# Antibody mutations against a Bacteroidota CoA-binding protein

The target, a CoA-binding protein from Bacteroidota or one domain of it: MRESKRTLVIGATPKPERYAYMATEMLHDFGHEVIPYGIKKGAIGEFTILNEWPTDDNFDTITLYINPNIQENFYDRILALKPNRIIFNPGTENLVLTKMAQSQNIVTLEACTLVLLRTNQY

The starting antibody Fv, numbered sequentially along VH and along VL: VH: QVQLVESGGGVVQPGRSLRLSCAASGFTFSSYGTHWVRQAPGKGLEWVAVILVVKNIKYSVDSVKGRFTISRDNSKNTLFLQMNSLRAEDTAVYYCAKDLEASDLYKYMDVWGQGTTVTVSS VL: QSVLTQPPSVSAAPGQKVTISCSGSSSLFETGFVSWYQQLPGTAPKLLIYDVSKRPSGIPDRFSGSKSGTSTTLGITGLQTGDEADYYCGTLDLITADLVFGGGTKLTVL

Structure prediction before any mutation:
Amino acid sequence: MRESKRTLVIGATPKPERYAYMATEMLHDFGHEVIPYGIKKGAIGEFTILNEWPTDDNFDTITLYINPNIQENFYDRILALKPNRIIFNPGTENLVLTKMAQSQNIVTLEACTLVLLRTNQY
Amino acid sequence: QVQLVESGGGVVQPGRSLRLSCAASGFTFSSYGTHWVRQAPGKGLEWVAVILVVKNIKYSVDSVKGRFTISRDNSKNTLFLQMNSLRAEDTAVYYCAKDLEASDLYKYMDVWGQGTTVTVSS
Amino acid sequence: QSVLTQPPSVSAAPGQKVTISCSGSSSLFETGFVSWYQQLPGTAPKLLIYDVSKRPSGIPDRFSGSKSGTSTTLGITGLQTGDEADYYCGTLDLITADLVFGGGTKLTVL
């Protein structure tokens, strides 16, 4: 059992058929503290989707479910959180943000959060 | 000249054990995930298990969890499948396969062995 | 039962074109981790198509792949008798982390 990794899910949605919804639930079920963030109002089970940008800097991991065009609006804010790791889920790969993160010694990973959790790689 | 060669198949009674081997050559074995896939007589392909590069993390289909264990010995370039508590429905040709990409997100199996036959019959 | 559905068989004459469909939920195809495998009679499977439409070295360009919404399609042009085989689509199911295959399509070249 891995230690809890406090995770910000960017692109959260109350639609249960979306991967960001499933990732929020699975992160919680696997013992990780999870904060879902997005523009859509609603909840994911017990979690209210945060609609205002978080200001604390104690996230271990930021996992992205927003495309590279939307990511452009978040570069400085994401880096200011100083996470240990950024996960680019399929369809979110972004070389610009990857290089910016790597220059600040943030680990970057092109992977699927659900698969990492299921395979005990998270 | 990438090559995978399976061995260890045979005829066994239900409840018995069998260990399959797969000898790998022509690539850096320790850099790629490797898989077992089986095919029952006259049926389609069924993925069985993968072993990943990072810390030999293992994952398998639910129907074999607790009974089958995938493993490898990088010093011998050999993949293994330990099959315990064999059932008639485990009767199949067992193939080993190499993942196409040197990453921990397994997706595609580009090189396959020719298979070894396991028959579970009273 | 497989979450990927293929027709059980297709047939066409030498020189013609066929397509083989593979359908499933839209979530299975969102990633583009789609592959196609050819299994000639009595042989191991062989990777034909990966990443929806890419061919490994040695696969002729008369084999093609595409994806749309809830389905993926293997195309084969200029059919030869040596193309008579079983064809399987595959994907990584991100919900279960299982690699999954379709049930297979038997191609007969008449």

All structures and binding effects here are computed predictions that only experiments could confirm.

## VH unchanged, VL S27R

What does S27R do in CDR-L1?

The mutant scores below the parent sequence and is set aside. VL Ser27 rests against target Tyr19 and shares a backbone hydrogen bond with it. The arginine version cannot be placed reliably, but its long, charged side chain may fit poorly at such close range.

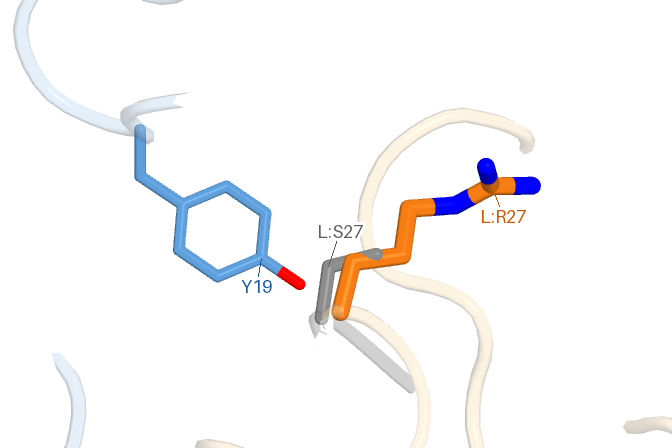
VL S27R beside target Tyr19, with the old side chain gray, the new one orange and the target blue. In every panel, a dashed line is a polar contact in that particular model; the text follows the consensus of the predictions, so the two can differ.

## VH L52I/I57E and VL A97V

How does VH L52I/I57E fare together with VL A97V?

The combination scores below the parent sequence and is dropped. VH Leu52 and Ile57 originally meet target Gln121, with Ile57 also reaching Thr119, while VL Ala97 lies against target Val115 and Arg118. The new contacts are uncertain, so altered branching, charge and bulk all remain possible causes.

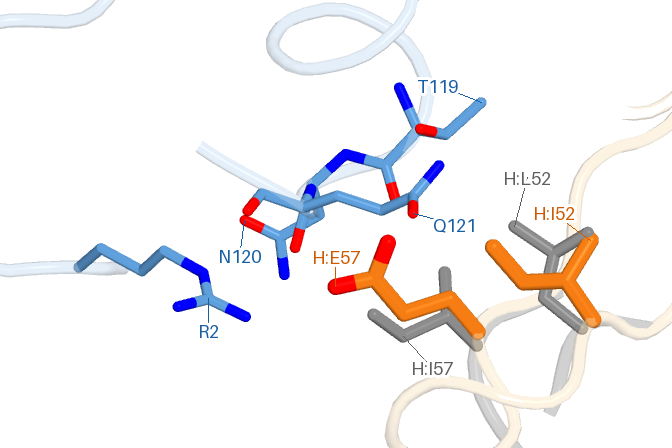
VH L52I/I57E overlaid on the parent pose, with target Arg2, Thr119, Asn120 and Gln121.

## VL F33M/L94I

What happens when F33M/L94I swaps hydrophobic side chains for others?

This mutant scores below the parent sequence, which stays. VL Phe33 contacts target Pro90, and VL Leu94 contacts target Tyr19 and Cys112. The replacements have no dependable placement. Shape may matter as well as hydrophobicity, though neither mutation can be blamed individually.

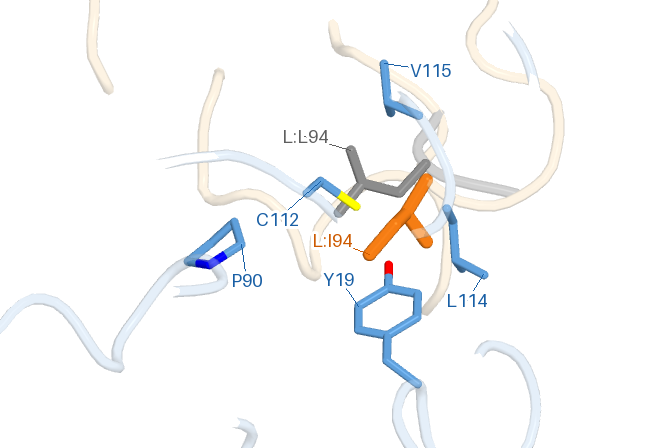
VL L94I overlaid on the parent pose, with target Tyr19, Pro90, Cys112, Leu114 and Val115.

## VL T96E

Does T96E, an acid near target Arg118, suit CDR-L3?

It scores below the parent sequence and is not kept. VL Thr96 only grazes that arginine. Glutamate could in principle form a salt bridge, but the modelled complex is too uncertain to show one. A nearby opposite charge does not guarantee a gain.

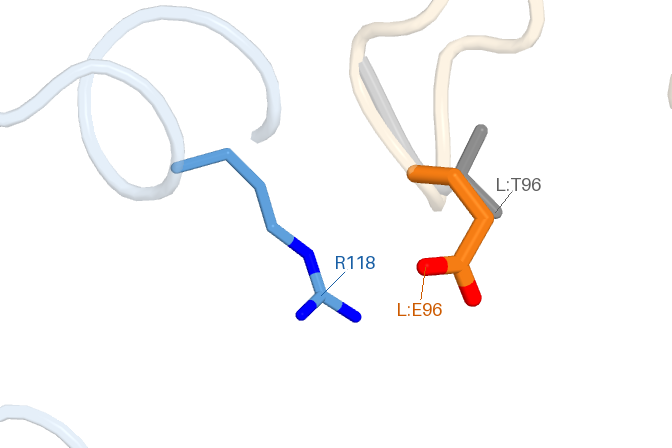
VL T96E beside target Arg118.

## VH Y59F

What follows when Y59F removes a hydroxyl from CDR-H2?

The result scores below the parent sequence, so tyrosine stays. VH Tyr59 leans on the target's helical Arg118 and Thr119. Its hydroxyl may suit these polar neighbours, although no hydrogen bond is evident and the phenylalanine's position is unresolved.

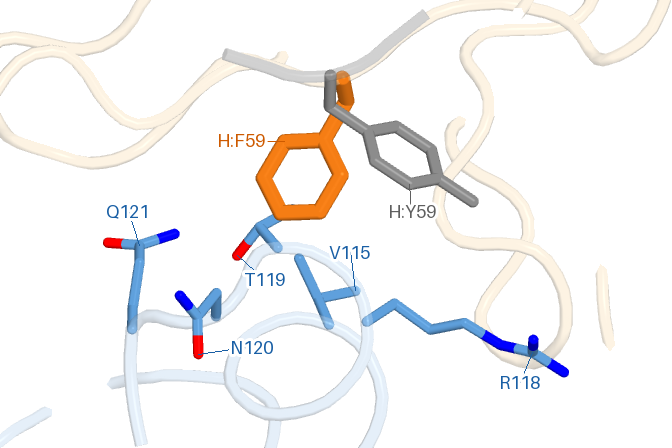
VH Y59F overlaid on the parent pose, with target residues including Arg118 and Thr119.

## VH Y106F

How does the same exchange, Y106F, play out in CDR-H3?

It also scores below the parent sequence and is discarded. VH Tyr106 touches target Val115 and Thr119, a partly polar patch that may prefer a ring with a polar tip. There is no trustworthy mutant structure to check this against.

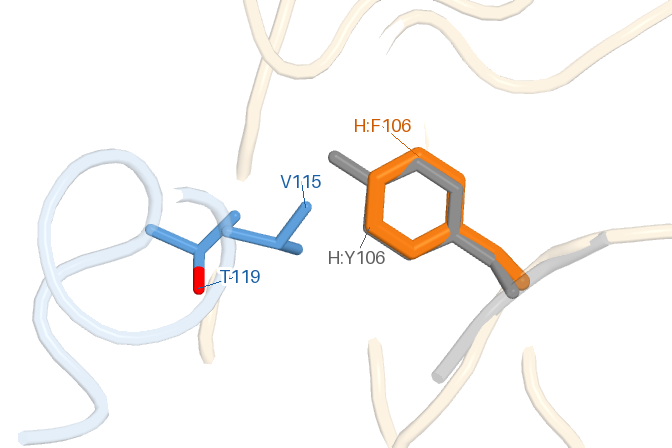
VH Y106F overlaid on the parent pose, with target Val115 and Thr119.

## VH L105F

What comes of placing a ring in CDR-H3 with L105F?

The mutant scores below the parent sequence, and leucine remains. VH Leu105 makes a hydrophobic contact with target Val115. A broader, rigid ring may sit less well against this helix, but where it would lie is unclear.

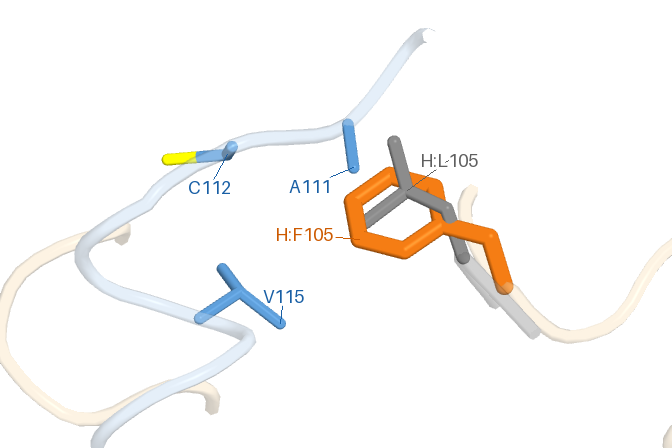
VH L105F with target Ala111, Cys112 and Val115.

## VH D104S

What is the effect of removing a CDR-H3 charge with D104S?

This mutant scores far above the parent sequence and takes its place. VH Asp104 hardly reaches target Gln121, whereas Ser104 forms a backbone hydrogen bond with it. A small, neutral residue may let the loop settle closer without the cost of stripping water from a carboxylate. It might also ease repulsion from nearby target Glu110.

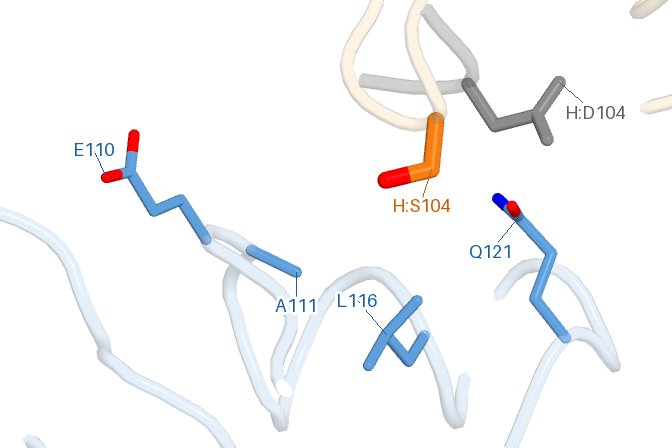
VH D104S with target Glu110, Ala111, Leu116 and Gln121.

## VH V53P/I57N/E101K

With VH Ser104 in place, how does V53P/I57N/E101K compare?

It scores below the parent sequence and is not carried forward. VH Ile57 rests on target Thr119 and Gln121. Asn57 keeps the Gln121 contact and hydrogen bonds to the target backbone at Thr119 and Asn120, while VH Tyr106 picks up contact with target Val115.

These contacts do not explain the decline. VH positions 53 and 101 have no lasting target contact before or after, so proline or the charge reversal may act indirectly, perhaps through loop shape.

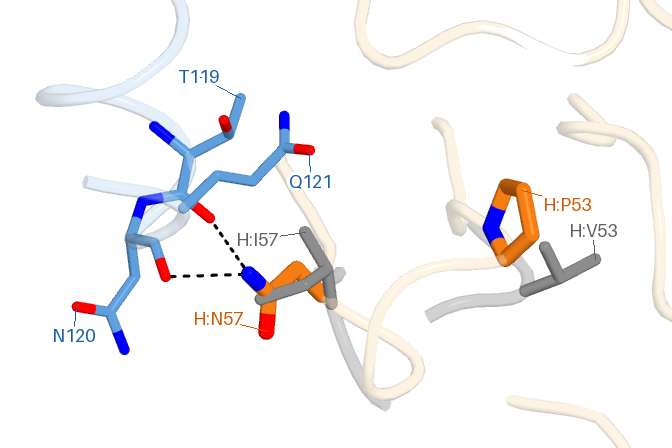
VH V53P/I57N with target Thr119, Asn120 and Gln121.

## VH I57N and VL T31M/F33R

What if VH I57N comes with VL T31M/F33R?

The trio scores above the parent sequence, and all three mutations are kept. VH Asn57 trades isoleucine's packing for hydrogen bonds to the backbone of target Thr119 and Asn120, a role well suited to an amide. VL Met31 reaches target Tyr19 as well as Pro90, where threonine meets only Pro90. VL Arg33 gives up phenylalanine's Pro90 contact and finds no stable partner.

Elsewhere, VH Leu105 gains target Cys112 and VL Ile95 gains target Tyr19. VH Ser104 loses its bond to target Gln121, and VH Tyr106 leaves target Thr119. The gains appear to outweigh the losses, but no single mutation can take the credit.

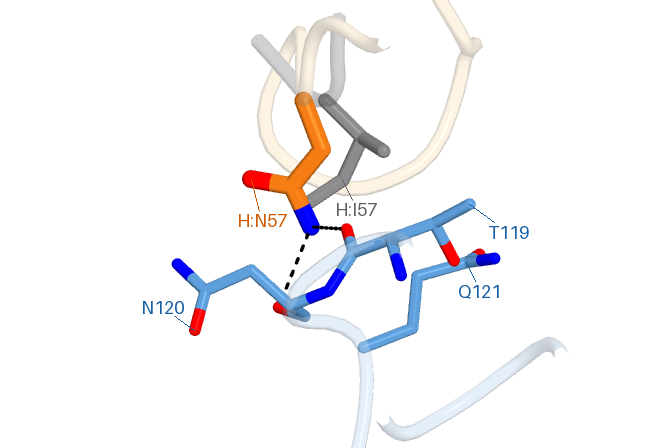
VH I57N with target Thr119, Asn120 and Gln121.

## VH Y59M and VL E30D

Where does pairing VH Y59M with VL E30D lead?

The pair scores far below the parent sequence and is dropped. In the parent, VH Tyr59 covers target Arg118 and Thr119, and VL Glu30 forms a salt bridge with target Arg18. Methionine lacks the flat ring and aspartate has less reach. Either could matter, as the mutant settles into no clear arrangement.

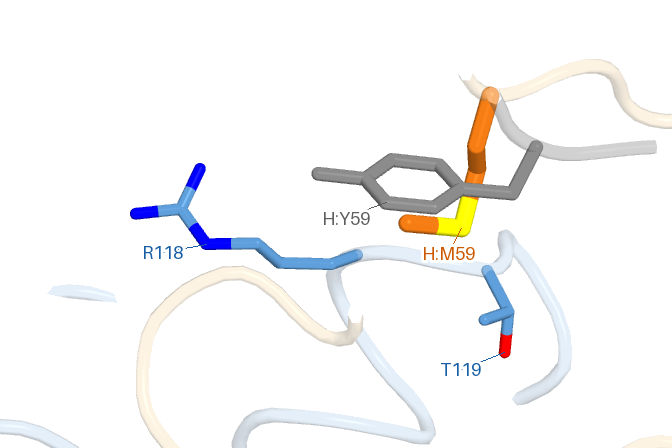
VH Y59M with target Arg118 and Thr119.

## VH T34M and VL M31F

What do VH T34M and VL M31F do together?

They score above the parent sequence, and both are carried forward. VL Phe31 retains methionine's contacts with target Tyr19 and Pro90 and adds Gly91. Aromatic rings lie well against proline and the exposed backbone of glycine, which may explain the gain. VH residue 34 has no consistent target contact in either form, but it could contribute from within the antibody.

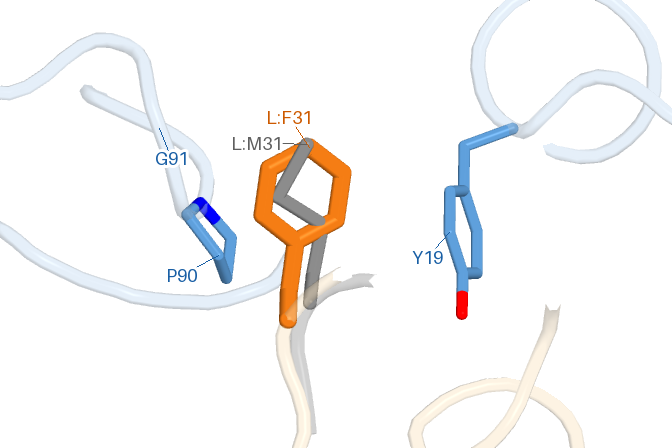
VL M31F with target Tyr19, Pro90 and Gly91.

## VL L94F

How does CDR-L3 respond to L94F?

The mutant scores far below the parent sequence, so leucine stays. VL Phe94 keeps leucine's contacts with target Tyr19 and Cys112 and adds Pro90 and Val115. Wider contact need not mean a better fit: the ring may crowd this site or displace its neighbours.

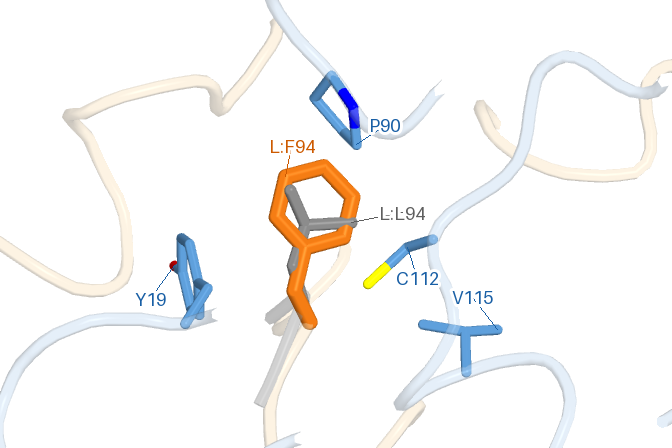
VL L94F with target Tyr19, Pro90, Cys112 and Val115.

## VL L92F

What about L92F in the same loop?

It scores far below the parent sequence and is set aside. VL Leu92 merely brushes target Val115, and the mutant cannot be positioned with confidence. The contacts leave so large a drop unexplained, though extra bulk might distort the loop.

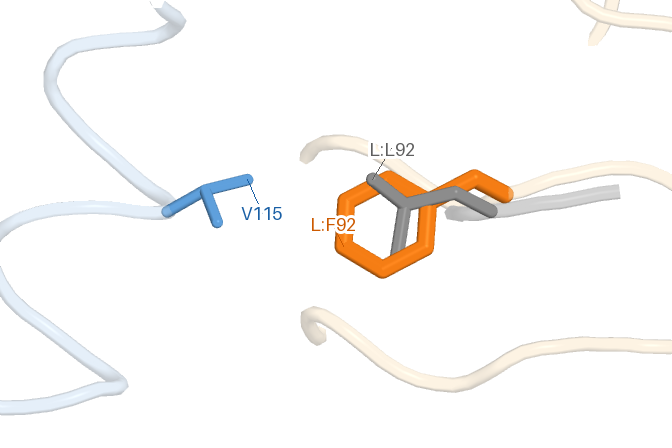
VL L92F beside target Val115.

## VH T34M/I57N/D104S and VL T31F/F33R

Which sequence ranks highest overall?

The one carrying these mutations scores far above the start and has a confidently predicted interface: VH: QVQLVESGGGVVQPGRSLRLSCAASGFTFSSYGMHWVRQAPGKGLEWVAVILVVKNNKYSVDSVKGRFTISRDNSKNTLFLQMNSLRAEDTAVYYCAKDLEASSLYKYMDVWGQGTTVTVSS VL: QSVLTQPPSVSAAPGQKVTISCSGSSSLFEFGRVSWYQQLPGTAPKLLIYDVSKRPSGIPDRFSGSKSGTSTTLGITGLQTGDEADYYCGTLDLITADLVFGGGTKLTVL

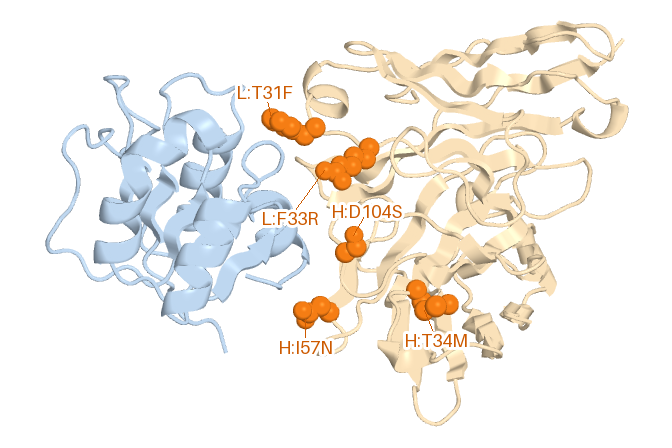
The whole final complex, with the target pale blue, the binder pale orange and side chains that differ from the start as orange spheres.

What does this target want from a binder?

The predictions favor an aromatic ring at VL 31 over target Tyr19, Pro90 and Gly91, with small VL Ser27 making a backbone hydrogen bond to Tyr19. Aliphatic side chains cover the adjoining surface. VL Leu94 meets target Tyr19 and Cys112, VL Ala97 meets target Val115 and Arg118, and VH Leu105 meets target Ala111, Cys112 and Val115. VL Ile95 lies on target Tyr19 and Met22 and shares a backbone hydrogen bond with Arg118.

Along the target's polar stretch, the favored design sets VH Tyr59 against Arg118 and Thr119, the amide of VH Asn57 at the Asn120 backbone, and VH Leu52 against Gln121. Neutral serine is strongly preferred to aspartate at VH 104, even though its hydrogen bond does not persist.

The predictions argue against phenylalanine in place of leucine at VL 92, VL 94 or VH 105, against removing the hydroxyl of VH Tyr59 or Tyr106, and against arginine at VL 27 or glutamate at VL 96.